# Fitting a minibinder to an acyl carrier protein

The target is an acyl carrier protein from Phyllobacteriaceae, a member of a family of small proteins that hold growing acyl chains during biosynthesis.

Target sequence: MRNNTAHTHLDDSVSAVRQMVADILLMPVERVDCHCELAQLPDWDSIVHLTLLMVIEERTGTELDIRKLKSTSSVAEVARMLDRPAATLH

Starting binder, 88 residues in three helices: SDEEEEDELIEEFIEGLDEAAEEIEAAAGGDSDPEVRGFLRAAAQLRRYLEARLSGGSSSDSDERREAREALAEFRALRRELKRRFRQ

The two are predicted to dock like this:
Amino acid sequence: MRNNTAHTHLDDSVSAVRQMVADILLMPVERVDCHCELAQLPDWDSIVHLTLLMVIEERTGTELDIRKLKSTSSVAEVARMLDRPAATLH
Amino acid sequence: SDEEEEDELIEEFIEGLDEAAEEIEAAAGGDSDPEVRGFLRAAAQLRRYLEARLSGGSSSDSDERREAREALAEFRALRRELKRRFRQ
């Protein structure tokens, strides 16, 4: 059974991104579909997109490759990007 | 290319800010309202931040990122309030 402590478990990345998106869109986290494109979520626009980018960059300390955070990505795909080690990926 | 995609995304953000600002200013009939001026100021701050990222500028400066986040929070709060006030 998973222990949902902060970001000490890398397998919780989906839950963290889901919660970020829920907070930004002001909706219950249970209503955030993790597999659809972000652009398909209710009230998604470029301002929401920019907000998610800034929240993620704060959490990661910068150097996020924003080319990989597209509105056609899903929450799950974003989480996978964040779950990777800080390597030489472009 | 990956660099071209980043530039396109940042340009899309700038366009979104400009469109939101135009929408609010048109709905309010100008910028005489103090909340509208504050909103436009927040939009201008964000625009400058994004333009700096397009130029390949430096800015991993944590103060700049924090200020941009604060401007975005203010922009979003004011946008929500002004849309409610002026969308009749």

The target's site is mostly helical. It includes nonpolar Ile47, Leu50, Met54 and Ile66, acidic Asp45, Glu57, Glu58 and Glu63, and basic Arg67.

Every structure and change in binding here comes from computation, not experiment. Each candidate makes one or more swaps in the binder and is compared with the working design, the best so far.

## 1. Are p.Glu5Leu, p.Leu9Phe, p.Leu50Gln and p.Leu72Ile predicted to strengthen or weaken binding?

To weaken it greatly. The original residues span the site: Glu5 meets target Arg67, Leu9 target His49 and Ile66, Leu50 the target's own Leu50, and Leu72 target Leu50, Thr51 and Met54. The candidate has no reliable modelled position, so new contacts cannot be read.

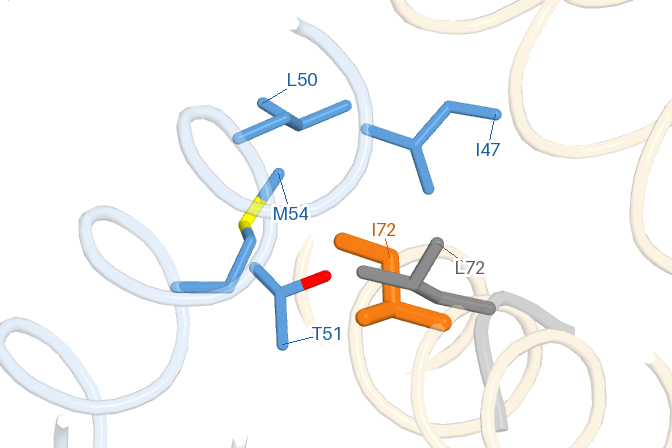
The p.Leu72Ile swap near target Leu50, Thr51 and Met54, with the old side chain gray, the new one orange and target residues blue. These views use one predicted model apiece and draw its polar contacts as dashes; the text goes by what most predictions agree on, which may be fewer bonds.

## 2. Is predicted binding lost with p.Asp2Asn, p.Arg53Asn, p.Arg65Lys and p.Phe75Trp?

Yes, it declines. Asn2 replaces a salt bridge to target Arg67 with a hydrogen bond, and Asn53 gives up the bridge to target Glu57. Trp75 keeps the contact with target Ile47. New bridges, from Lys65 to target Glu57 and Glu63 and from Glu6 to target Arg67, apparently do not compensate.

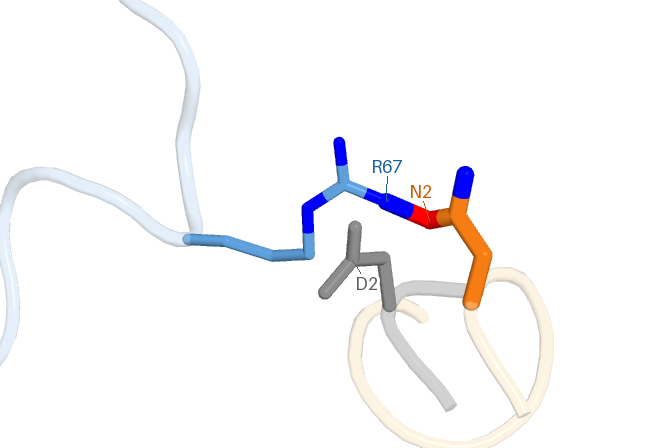
The p.Asp2Asn swap beside target Arg67, with the old binder laid onto the new pose.

## 3. What is the expected affinity change for p.Asp2Trp, p.Glu3Asp, p.Leu9Ser and p.Phe13Ile?

A decrease. Positions 2 and 3 lose touch with target Arg67, and small, polar Ser9 leaves target His49 and Ile66. Ile13 retains target Ser46, His49 and Leu50 but misses Leu53. The first helix probably loses too much contact, though no single swap can be blamed.

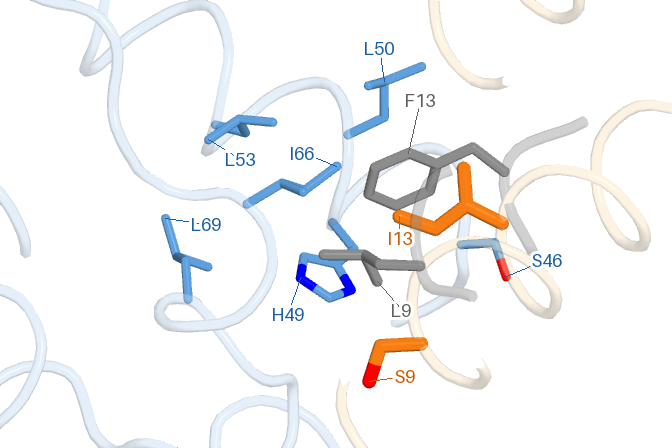
The p.Phe13Ile and p.Leu9Ser swaps near target His49, Leu50, Leu53 and Ile66.

## 4. Should we expect p.Glu6Lys, p.Phe13Ala, p.Leu46Ala and p.Phe75Thr to leave binding intact, or change it?

Change it, for the worse. Ala13 only grazes the surface its ring covered, Thr75 lets go of target Ile47, and the binder shifts. Position 46 stays out of contact. Lys6 trades target Ile66 for salt bridges to Glu57 and Glu63, which seem a poor substitute for buried nonpolar surface.

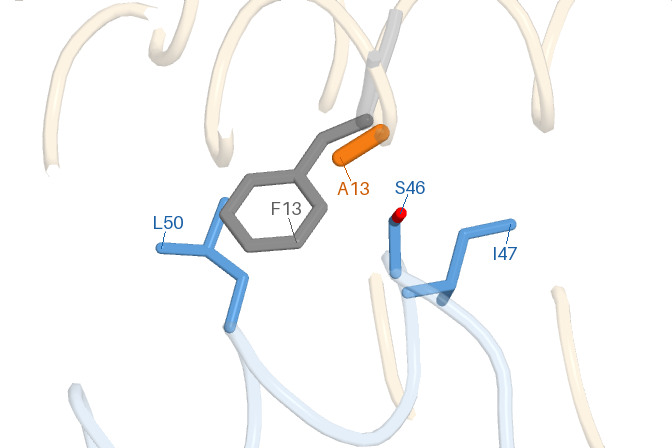
The p.Phe13Ala swap near target Ser46, Ile47 and Leu50, with the old binder laid onto the new pose.

## 5. Tighter or looser predicted binding after p.Glu5Asp, p.Gly16Val, p.Arg76Gln and p.Arg79Ser?

Much looser, with no dependable docked structure. In the working design, Arg76 hydrogen-bonds to the backbone of target Ile24 and rests against Ile47 and Thr51, while Arg79 pairs with target Asp45. Losing these may matter, as may shortening Glu5 beside target Arg67 or adding bulk near target Ser46 and Ile47.

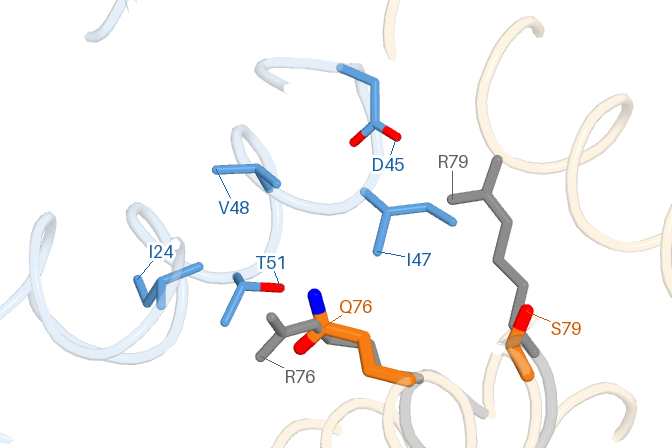
The p.Arg76Gln and p.Arg79Ser swaps near target Ile24, Asp45, Ile47 and Thr51.

## 6. Is p.Leu9Phe predicted to strengthen or weaken binding?

To weaken it sharply. The ring keeps target Ile66 but exchanges His49 for Lys70, and binder Phe13 loses target Leu53. A rigid aromatic is probably too bulky here. This swap alone could account for much of the first candidate's decline.

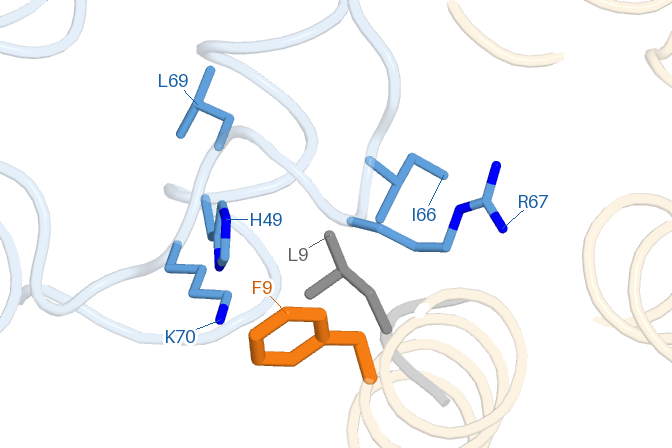
The p.Leu9Phe swap among target His49, Ile66 and Lys70.

## 7. Is predicted binding lost with p.Ile10Val?

No, it is about the same. Valine, one carbon smaller, only brushes target Ile66 where isoleucine sat against it, suggesting some slack at this position. The starting binder remains the working design.

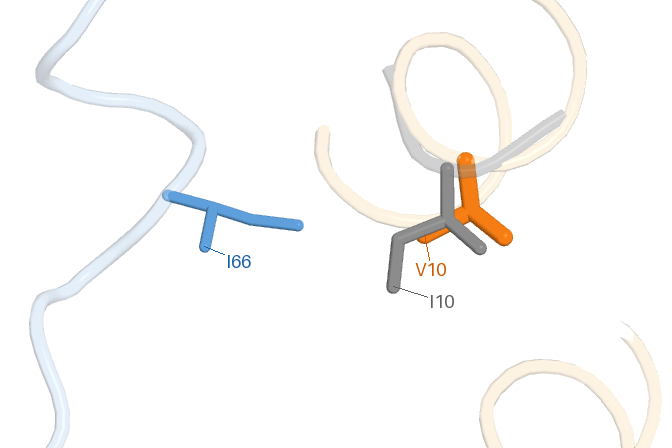
The p.Ile10Val swap beside target Ile66.

## 8. What is the expected affinity change for p.Glu6Ala?

An increase. Glu6 lay against target Ile66, whereas Ala6 touches Arg67, and binder Arg53 gains contact with target Glu63. Removing a charge from beside a nonpolar residue may help, as may alanine's preference for helices. Ala6 joins the working design.

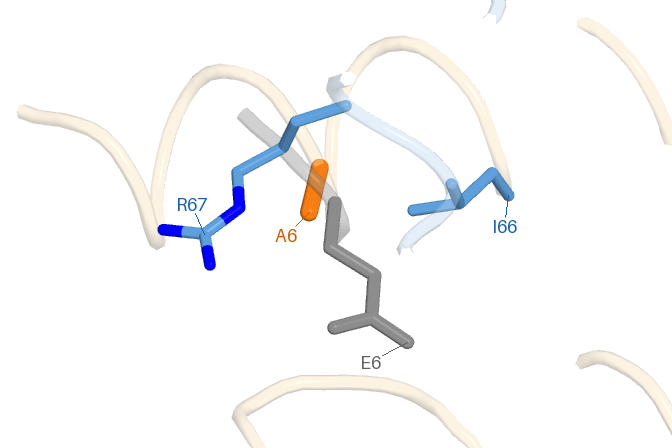
The p.Glu6Ala swap near target Ile66 and Arg67.

## 9. Should we expect p.Leu9Ile and p.Ile10Leu to leave binding intact, or change it?

Change it, for the better. Both residues still meet target Ile66, although position 9 leaves His49. Binder Arg53 now reaches target Ile66 and hydrogen-bonds to the Leu64 backbone, and binder Ser60 bonds to target Glu63. Rearranged branching seems to improve the fit, and both swaps carry forward.

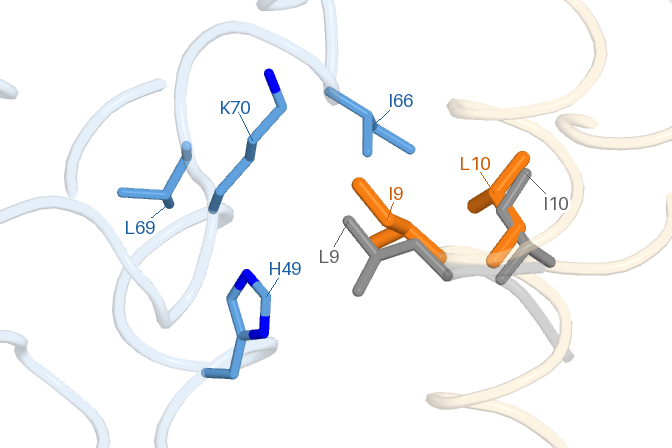
The p.Leu9Ile and p.Ile10Leu swaps near target His49 and Ile66.

## 10. Tighter or looser predicted binding after p.Leu50Thr?

Far looser. Binder Leu50 rests against target Leu50, and the shorter, more polar threonine makes no lasting contact. The bond from binder Ser60 to target Glu63 also goes. The likely cost is a gap in the interface's nonpolar center.

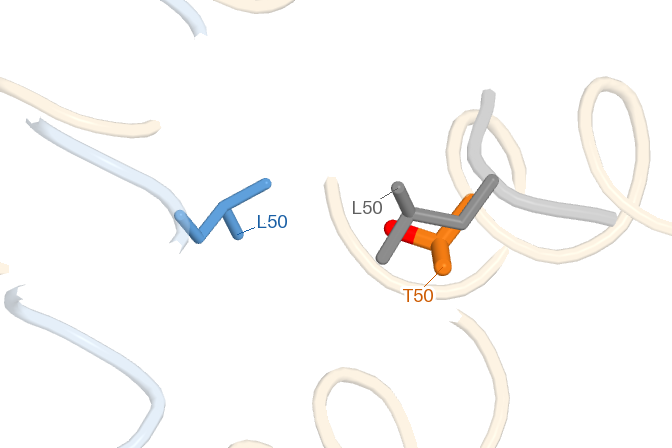
The p.Leu50Thr swap opposite target Leu50.

## 11. Are p.Leu46Lys, p.Arg65Met, p.Arg69Lys and p.Leu72Ile predicted to strengthen or weaken binding?

To weaken it severely, leaving the binder's placement uncertain. Leu46 and Arg65 only skimmed the target, but Arg69 touched target Met54 and paired with Glu58, and Leu72 covered target Leu50, Thr51 and Met54. Ile72 also appeared in the first candidate, but is never tested alone.

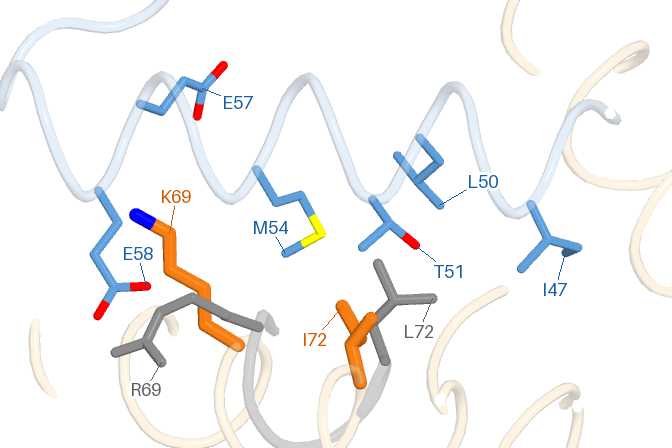
The p.Leu72Ile and p.Arg69Lys swaps near target Leu50, Thr51, Met54 and Glu58.

## 12. Is predicted binding lost with p.Ala68Thr and p.Leu72Tyr?

Yes, it falls steeply. Tyr72 keeps target Thr51 and Met54 but trades Leu50 for Val55, while Thr68 largely withdraws from target Met54. Binder Arg53, Ser60 and Arg76 lose contacts too, suggesting that the larger side chains disturb the fit more widely.

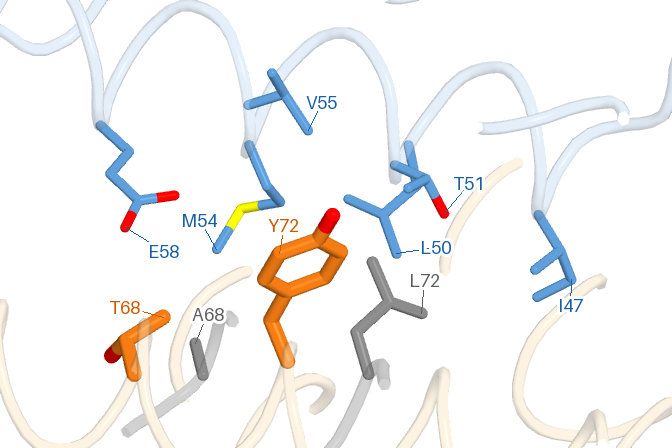
The p.Leu72Tyr and p.Ala68Thr swaps near target Leu50, Thr51, Met54 and Val55.

## 13. What is the expected affinity change for p.Phe13Gln, p.Leu50Ile, p.Arg53Ile and p.Arg69Tyr?

A large decrease, and no trustworthy complex emerges. The swaps alter both Phe13 and Leu50, which sit against target Leu50, and remove the arginines that pair with target Glu57, Glu63 and Glu58. Nonpolar fit and charge pairing change together, so their effects cannot be separated.

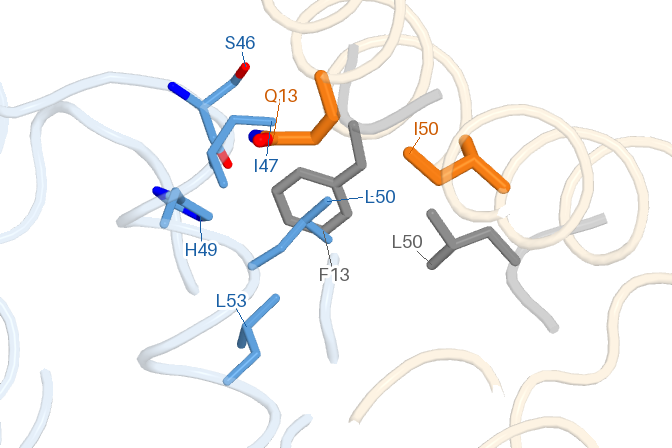
The p.Phe13Gln and p.Leu50Ile swaps near target His49, Leu50 and Leu53.

## 14. Should we expect p.Arg69Leu and p.Arg76Leu to leave binding intact, or change it?

Change it, for the worse. Leu69 keeps target Met54 and adds Val55, but cannot form the salt bridge to Glu58. Leu76 still meets target Ile47 and Thr51, but cannot hydrogen-bond to the Ile24 backbone. Either polar loss could contribute.

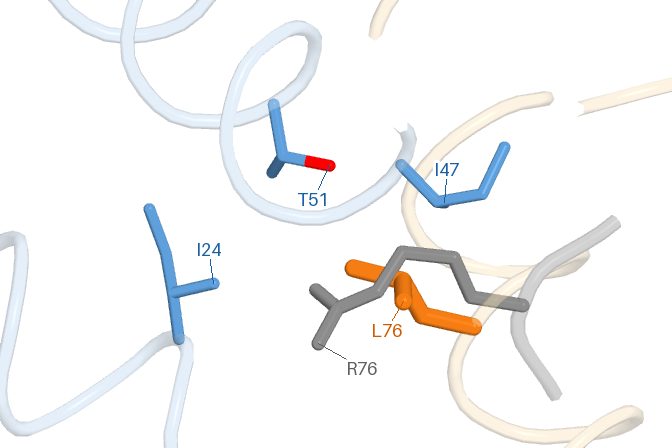
The p.Arg76Leu swap near target Ile24, Ile47 and Thr51.

## 15. Tighter or looser predicted binding after p.Glu11Tyr, p.Gly16Ala, p.Arg69Leu and p.Ala73Leu?

Tighter. Ala16 settles against target Ile47, which glycine only grazed, Leu73 brushes target Thr51, and Tyr11 stays clear of the target. Leu69 again covers target Met54 and Val55, but now binder Arg66 takes over the Glu58 salt bridge. That handover and the retained Arg76 may explain the contrast with the previous candidate. All four swaps carry forward.

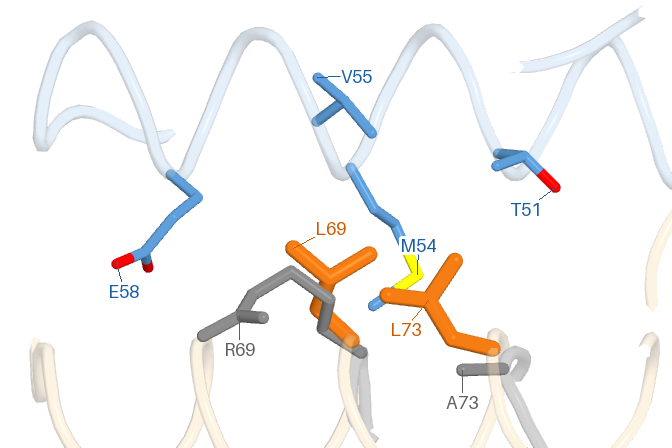
The p.Arg69Leu and p.Ala73Leu swaps near target Thr51, Met54, Val55 and Glu58.

## 16. Are p.Asp2Pro, p.Asp18Glu, p.Glu25Val and p.Leu46Val predicted to strengthen or weaken binding?

To strengthen it. Pro2 stays against target Arg67 without the salt bridge, Val46 just reaches target Leu50, and positions 18 and 25 make no steady contact. Binder Ala6 adds target Ile66 and Tyr49 hydrogen-bonds to target Glu57, while Arg53 loses target Ile66 and Leu72 loses Met54. These mixed changes do not clearly explain the gain. All four swaps are kept.

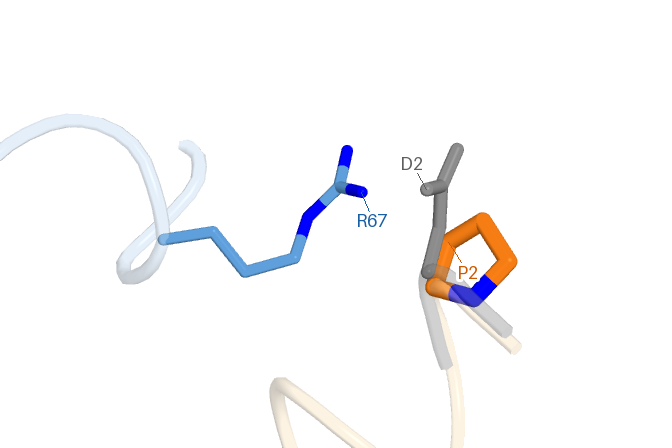
The p.Asp2Pro swap beside target Arg67.

## What the target wants

The best design combines the swaps from candidates 8, 9, 15 and 16. It has a confidently modelled interface and is predicted to bind far better than the starting binder.

Final sequence: SPEEEADEILYEFIEALEEAAEEIVAAAGGDSDPEVRGFLRAAAQVRRYLEARLSGGSSSDSDERREALEALLEFRALRRELKRRFRQ

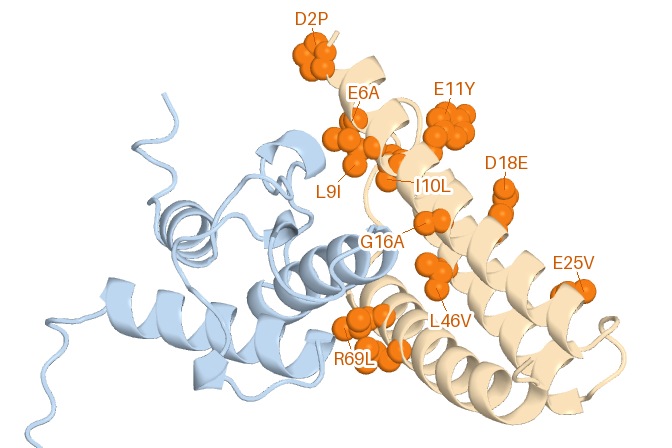
The final complex, target in pale blue and binder in pale orange, with side chains that differ from the start as orange spheres.

The predictions favor a closely fitted nonpolar center. Binder Phe13, Leu50 and Leu72 surround target Leu50, with the clearest evidence for leucine at binder position 50. Ala6, Ile9 and Leu10 offer small or aliphatic side chains to target Ile66. Binder Ala16, Leu17 and Phe75 cover target Ile47, and Leu69 covers target Met54 and Val55.

Around that center, they favor arginines with polar partners: binder Arg53 with target Glu57 and Glu63, Arg66 with target Glu58, and Arg76 with the backbone of target Ile24. The starting salt bridge to target Arg67 appears dispensable.

They argue most directly against phenylalanine at binder position 9 and threonine at 50, and prefer alanine to glutamate at 6. Replacing Phe13, Arg53, Leu72 or Arg76 also looks risky, although those positions were only changed in combination with others.